# Mutating a minibinder against a putative HAD-hydrolase

A phenylalanine stands out at this site, its hydrophobic ring projecting from a target helix rich in glutamates. The target is a putative HAD-hydrolase from an unclassified Candidatus Bathyarchaeota archaeon, and the binder is a 94-residue miniprotein. All structures and outcomes here are computed, so experiments might show something different.

Target sequence: MIKAIFFDLGDTLIKEEAFLAEEKVETVLYVHEVLESLMGKYKLAVICDTDASGEEVDALMKEAGIRQYFDTVVVSSEVGVAKPHERIFWVALRQLNLQPQEVIMVGNRISKDILGGNKIGMKTVLFRWNDRYPEEATDEMEEPDYTITSLKEILPIIAELV

Starting binder: SKAEEAEKILEELLELVKSGKIKEMSLEDFKKRFSEAIKLAKEDNDVNVVRKFLKEVADKIGYRYILIFGGFDGDGDMTDKDIEILYRLIQKKL

Predicted complex (target, then binder):
């Protein structure tokens, strides 16, 4: 059933504060291990809200050593809408020939990643390894299917859903 | 409108960035003025004026990578910490 994993970029794959405050390109813990485990088995995509260009995001992901794992990178600046708008997710879904029910969305923002994924019928995983975005769900559509605090926790979740 | 007031504040700050005089402004004054502009823009539900300012600053200081993450990603969710980071980058890169 599950054929793909979609990821947010900031504070899901790449540490935001290290980059912004220290100009340091550093992946979140276990990102490389997890992506290596998924590559070749699942389609992988990044869904990123940004005013930067897709080329700039692509360059950052290459510098972080993670671009090679992803089949597509979708940025809001190029789509014209941001999460939780369904269209940004559908751009990736169409590029990869997927239905929402075949996809897990992993992100750290309830109001963007979880709400957007739930609205179109994806499985949703809230990844909360820091306190940068202390959102709480305000209704059923903001409730994640799973909450994790370490990225490698998605591996047993994926195994359960296959 | 509140968004027009925000734009005026941001244009004043941008002129200070372009002239280099922003380096004479304290962190406290920068936070106060920029936070005021963000608040006004949000009251009109029009954060595009803030996004435009950030793009122009990023271009001027030669560091467009600031646009990728956090409150810099164009959704208008800048925290006090994001504002302090922006100030430090301006001081460092300009």
């Amino acid at each position: 059933m599950i054929k793909a994993i979609f990821f947010d970029l900031g504070d899901t794959l790449i540490k935001e504060e290290a980059f912004l405050a220290e100009e340091k390109v550093e992946t979140v813990l276990y990102v490389h291990e997890v992506l290596e485990s998924l590559m070749g088995k699942y389609k992988l995509a990044v869904i990123c809200d940004t005013d930067a260009s897709g080329e700039e995001v692509d360059a950052l992901m290459k510098e972080a050593g993670i671009r090679q794992y992803f089949d597509t990178v979708v940025v809001s600046s190029e789509v014209g809408v941001a999460k939780p708008h369904e269209r940004i997710f559908w751009v990736a879904l169409r590029q990869l020939n997927l239905q929402p029910q075949e996809v897990i969305m992993v992100g750290n923002r309830i109001s963007k990643d979880i709400l957007g994924g739930n609205k179109i019928g994806m499985k949703t995983v809230l990844f909360r390894w820091n306190d940068r975005y202390p959102e709480e769900a305000t209704d059923e559509m903001e409730e994640p299917d799973y909450t994790i605090t370490s990225l490698k926790e998605i591996l047993p979740i994926i195994a359960e859903l296959v | 409108s509140k968004a027009e007031e925000a734009e005026k504040i941001l244009e004043e700050l941008l002129e200070l960035v372009k002239s280099g005089k922003i380096k004479e402004m304290s962190l406290e004054d920068f936070k106060k003025r920029f936070s005021e502009a963000i608040k006004l823009a949000k009251e009109d539900n029009d954060v595009n004026v803030v996004r435009k300012f950030l793009k122009e600053v990023a271009d001027k200081i030669g560091y467009r990578y600031i646009l990728i993450f956090g409150g810099f990603d164009g959704d208008g969710d800048m925290t006090d910490k994001d504002i302090e980071i922006l100030y430090r980058l301006i001081q460092k890169k300009l």

Each variant is compared with the baseline, the best design so far. Mutations are always in the binder.

## K55R

K55, in binder helix 3, packs against target D51. Set against the baseline, K55R is predicted to bind indistinguishably, and it is not kept. The arginine only grazes D51, so it appears to preserve the charge without finding a firm partner.

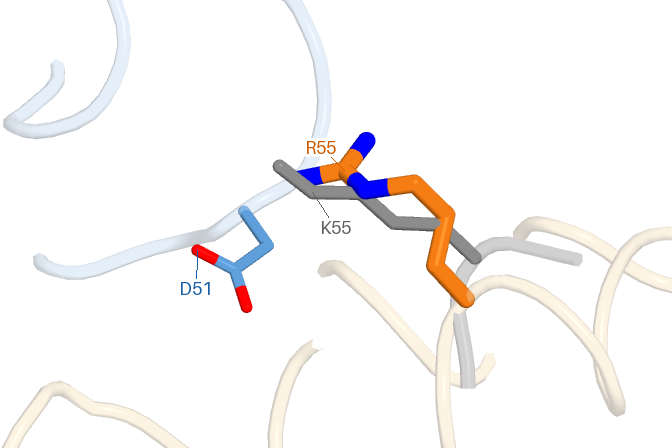
K55R beside target D51, with the old side chain in gray, the new one in orange and target residues in blue. In every panel, a dashed line is a polar contact in that particular model; some don't hold up in repeat predictions, and the text doesn't count them.

## F72M

F72, in a binder loop, rests on target L20. With F72M, modelled binding persists about unchanged, and the baseline stands. Methionine leaves L20 and just brushes target D51, which suggests that the ring's contact is dispensable.

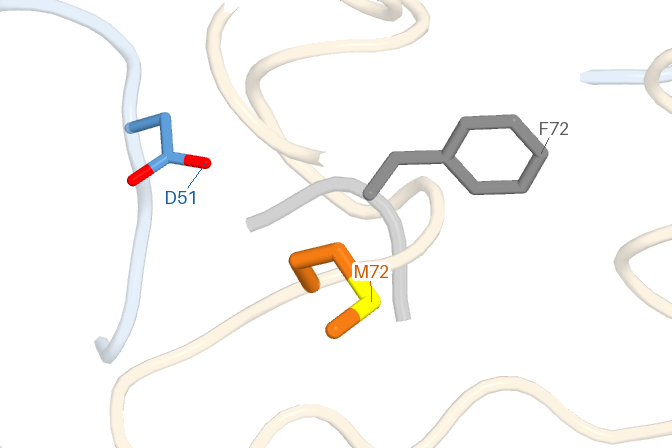
F72M near target D51, with the old binder laid onto the new pose.

## R64Y

R64, in binder helix 4, packs against target E56 and forms a salt bridge with it. With R64Y, predicted binding goes down, so the mutation is dropped. Tyrosine hardly reaches E56, and removing a positive charge beside this acidic surface is a plausible cause.

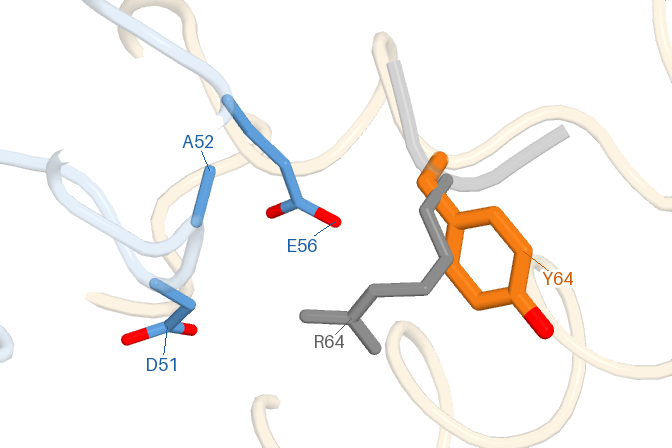
R64Y with target D51, A52 and E56.

## K93E

K93, in binder helix 5, forms a salt bridge with target E23. K93E is expected to leave the binder less able to bind, and it is discarded. Two carboxylates now sit close together, probably turning attraction into repulsion. Binder R64 and F72 also lose their contacts with target E56 and L20.

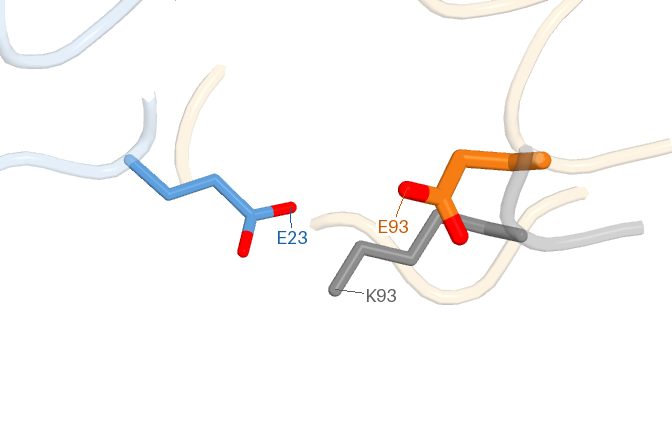
K93E beside target E23.

## Y65R

Y65, in binder helix 4, packs on target F19. In the Y65R variant, computed binding is stronger, making this the new baseline. Arginine still lies against F19 and adds a salt bridge to target E63. Its long stem and charged tip likely suit a spot where a ring and an acid are neighbors. Nearby contacts shift too, with binder Y63 now hydrogen-bonding to the backbone of target F19.

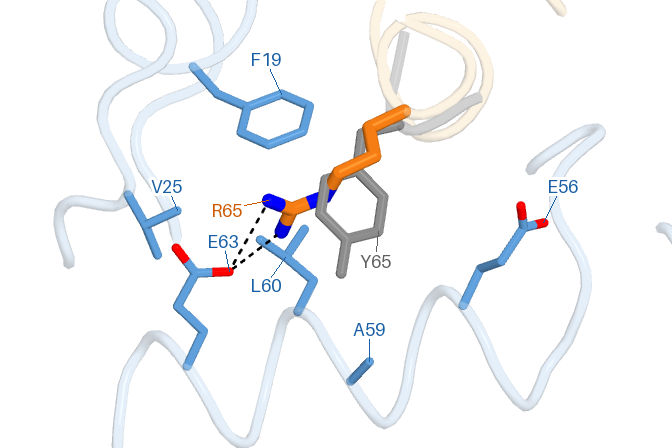
Y65R among target residues including F19, L60 and E63.

## K81Y

K81, in binder helix 5, pairs with target E17. Compared with the baseline, K81Y shows no clear difference in predicted binding, so lysine stays. Tyrosine packs on E17 and hydrogen-bonds to it, apparently a fair exchange for the salt bridge.

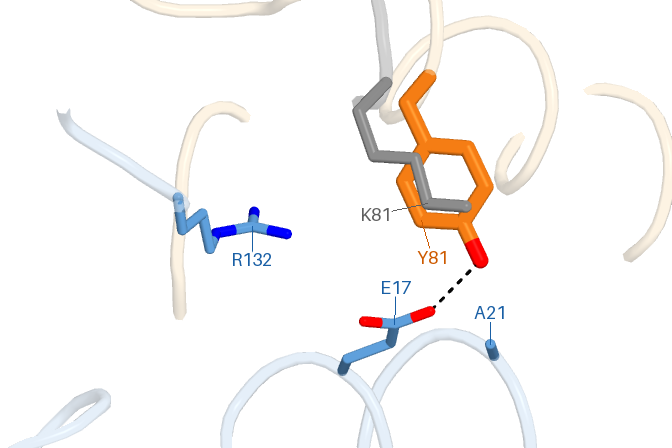
K81Y with target E17, A21 and R132.

## A3V

A3, in binder helix 1, has no lasting contact with the target. When A3V is applied, binding should remain much the same, and the baseline is retained. Valine makes no steady contact either, which probably explains the indifference.

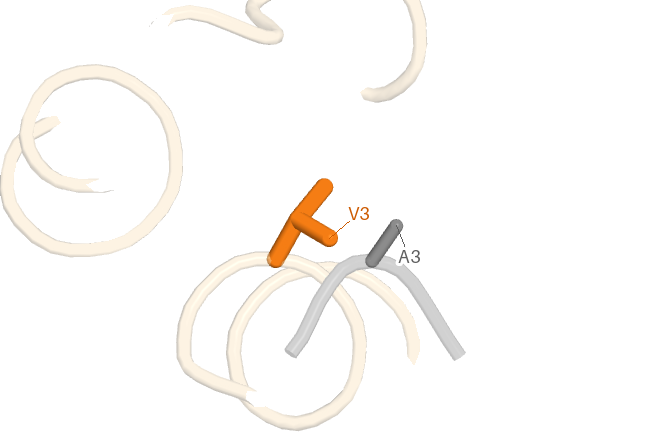
A3V, with no target residue close enough to draw.

## R64K

In the current baseline, binder R64 still bridges to target E56. With R64K, modelled binding stays put, and arginine remains. Lysine holds no steady contact, so the bridge itself seems expendable. Together with R64Y, this suggests that a positive charge here matters more than a specific pairing.

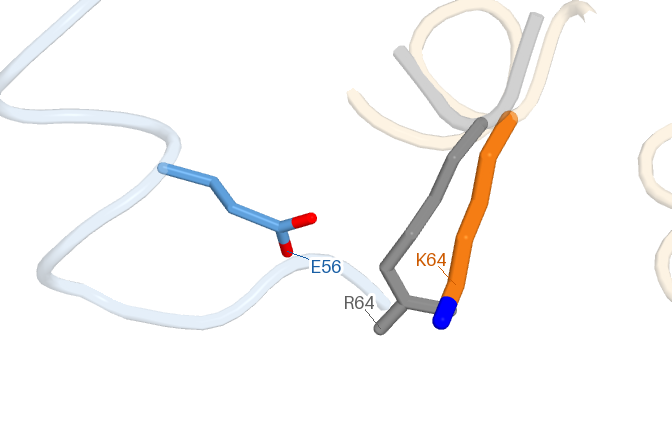
R64K near target E56.

## L67R

L67, in binder helix 4, makes a backbone hydrogen bond with target T50. L67R is predicted to leave the binder better able to bind, and it joins Y65R in the baseline. The arginine forms a salt bridge with target D51, as does binder K55, while binder R64 lets go of target E56. A cation probably complements this acidic loop better than leucine can.

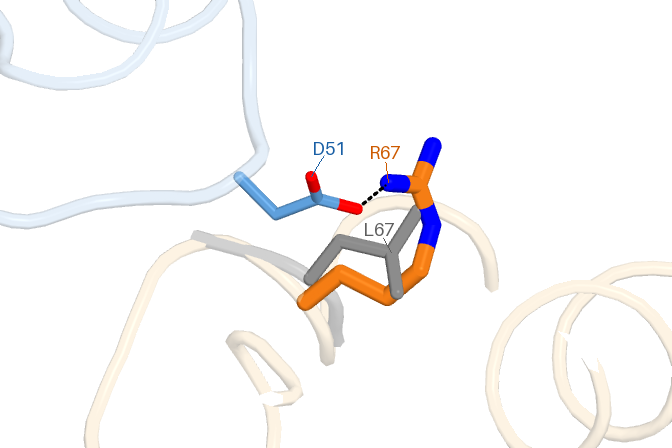
L67R beside target D51.

## D77F

D77, in a binder loop, forms a salt bridge with target R109. In the D77F variant, predicted binding is weaker, and the mutation is rejected. Phenylalanine finds no stable partner. Binder D75 picks up R109, but that seems not to make up for losing an acid at this basic patch.

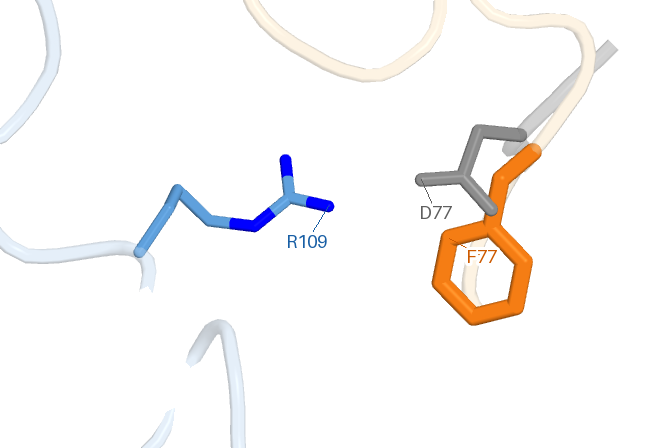
D77F near target R109.

## V17I

V17, in binder helix 1, makes no steady target contact. Measured against the baseline by prediction, V17I binds about equally and is not adopted. Isoleucine also stays off the interface, so its extra carbon presumably has little to offer.

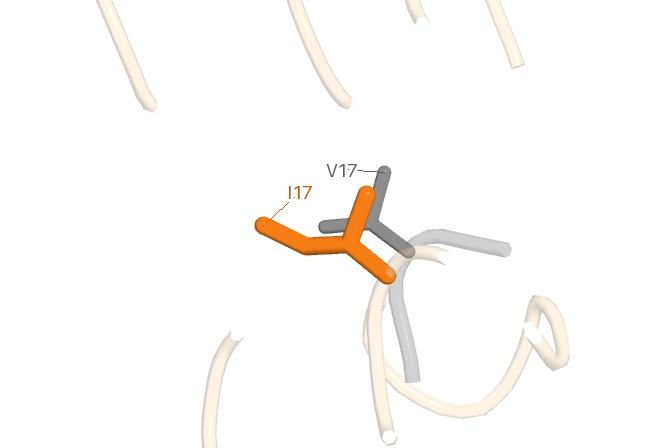
V17I, with no target residue near enough to show.

## F69V

F69, in the loop after binder helix 4, nestles among target L9, G10, I14, E16, F19 and L60. When F69V is applied, modelled binding weakens, so phenylalanine stays. Valine keeps the other neighbors but cannot reach I14 or L60. It likely underfills this largely hydrophobic pocket.

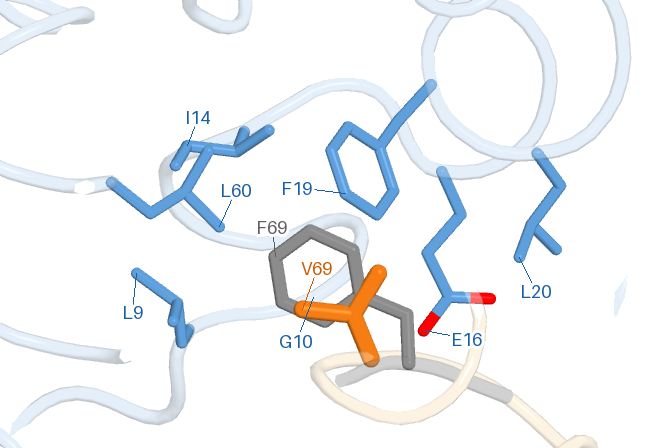
F69V among target L9, G10, I14, E16, F19, L20 and L60.

## F69N

F69N places a polar amide where the binder's ring fills that same pocket. Predicted binding falls sharply, and the baseline is unchanged. Asparagine packs only on target E16, and binder K55 loses its bridge to target D51. The two substitutions suggest that the pocket needs both bulk and hydrophobicity: valine supplies one, asparagine neither.

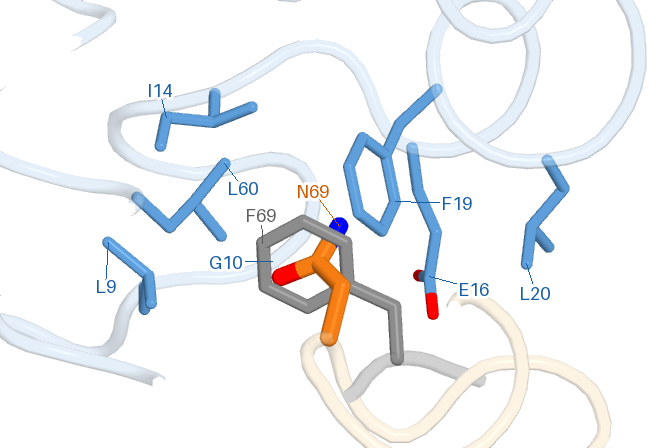
F69N among target L9, G10, I14, E16, F19, L20 and L60.

## K55R on the Y65R/L67R baseline

Binder K55 now forms a salt bridge with target D51, where at the start it only packed. Here K55R is expected to make the binder better at binding, and it is carried forward. Arginine keeps the bridge, and binder R67 gains a backbone-to-backbone hydrogen bond with D51. The same mutation was neutral earlier, so its value apparently depends on its neighbors, perhaps because R67 changes how this loop is held.

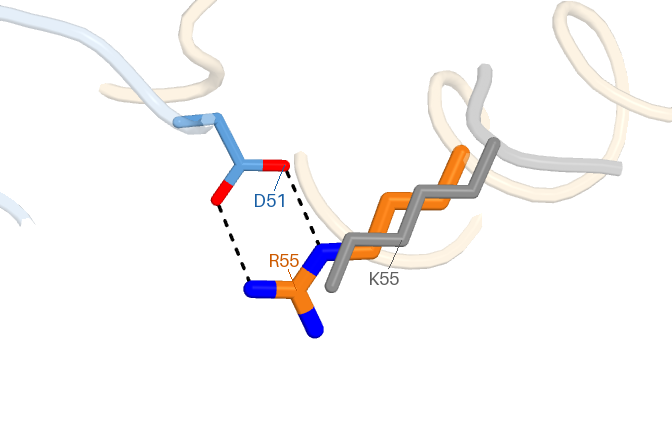
K55R beside target D51.

## D82N

D82, in binder helix 5, forms a salt bridge with target R132. In the D82N variant, computed binding is about as strong as in the baseline, so aspartate stays. Asparagine hydrogen-bonds to target R132 and Y133, which seems to offset the lost charge pairing.

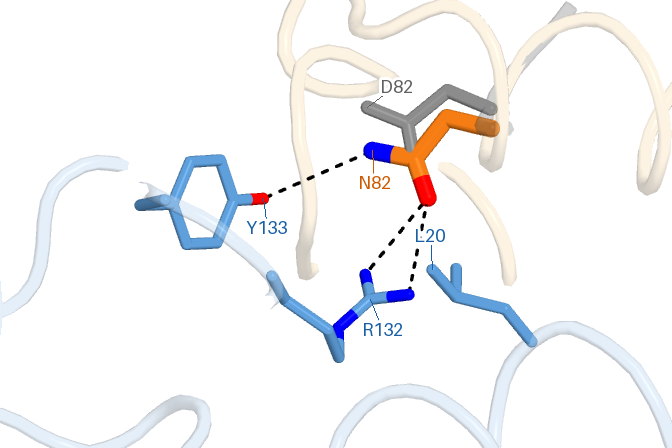
D82N with target L20, R132 and Y133.

## The resulting design

The best design is K55R/Y65R/L67R. It is predicted to bind far better than the starting binder, with a confidently modelled interface.

Final sequence: SKAEEAEKILEELLELVKSGKIKEMSLEDFKKRFSEAIKLAKEDNDVNVVRKFLREVADKIGYRRIRIFGGFDGDGDMTDKDIEILYRLIQKKL

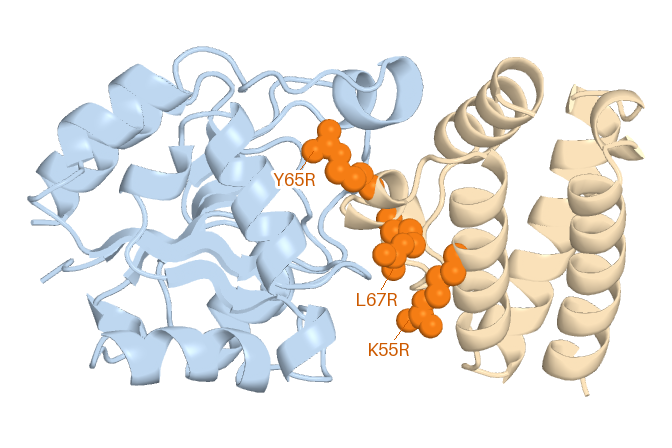
The final complex, with the target in pale blue, the binder in pale orange and side chains that differ from the start as orange spheres.

## What this target wants

The predictions favor a large hydrophobic side chain at binder position 69, filling the pocket lined by target L9, I14, F19 and L60. Phenylalanine is the best of those tried.

Around that anchor, they favor matching the local charge. Arginine suits binder position 65, where it spans target F19 and E63. It also suits position 67, facing target D51 and E56, and, with R65 and R67 in place, position 55, facing D51. Binder positions 64 and 93 do best with a positive side chain, while position 77 prefers aspartate opposite target R109 and K112.

Binder positions 72, 81 and 82 tolerate the replacements tried, as do positions 3 and 17 away from the interface. The changes to avoid, by these predictions, are a small or especially a polar residue at 69, an acid facing target E23, and an aromatic ring in place of the charge at 64 or 77.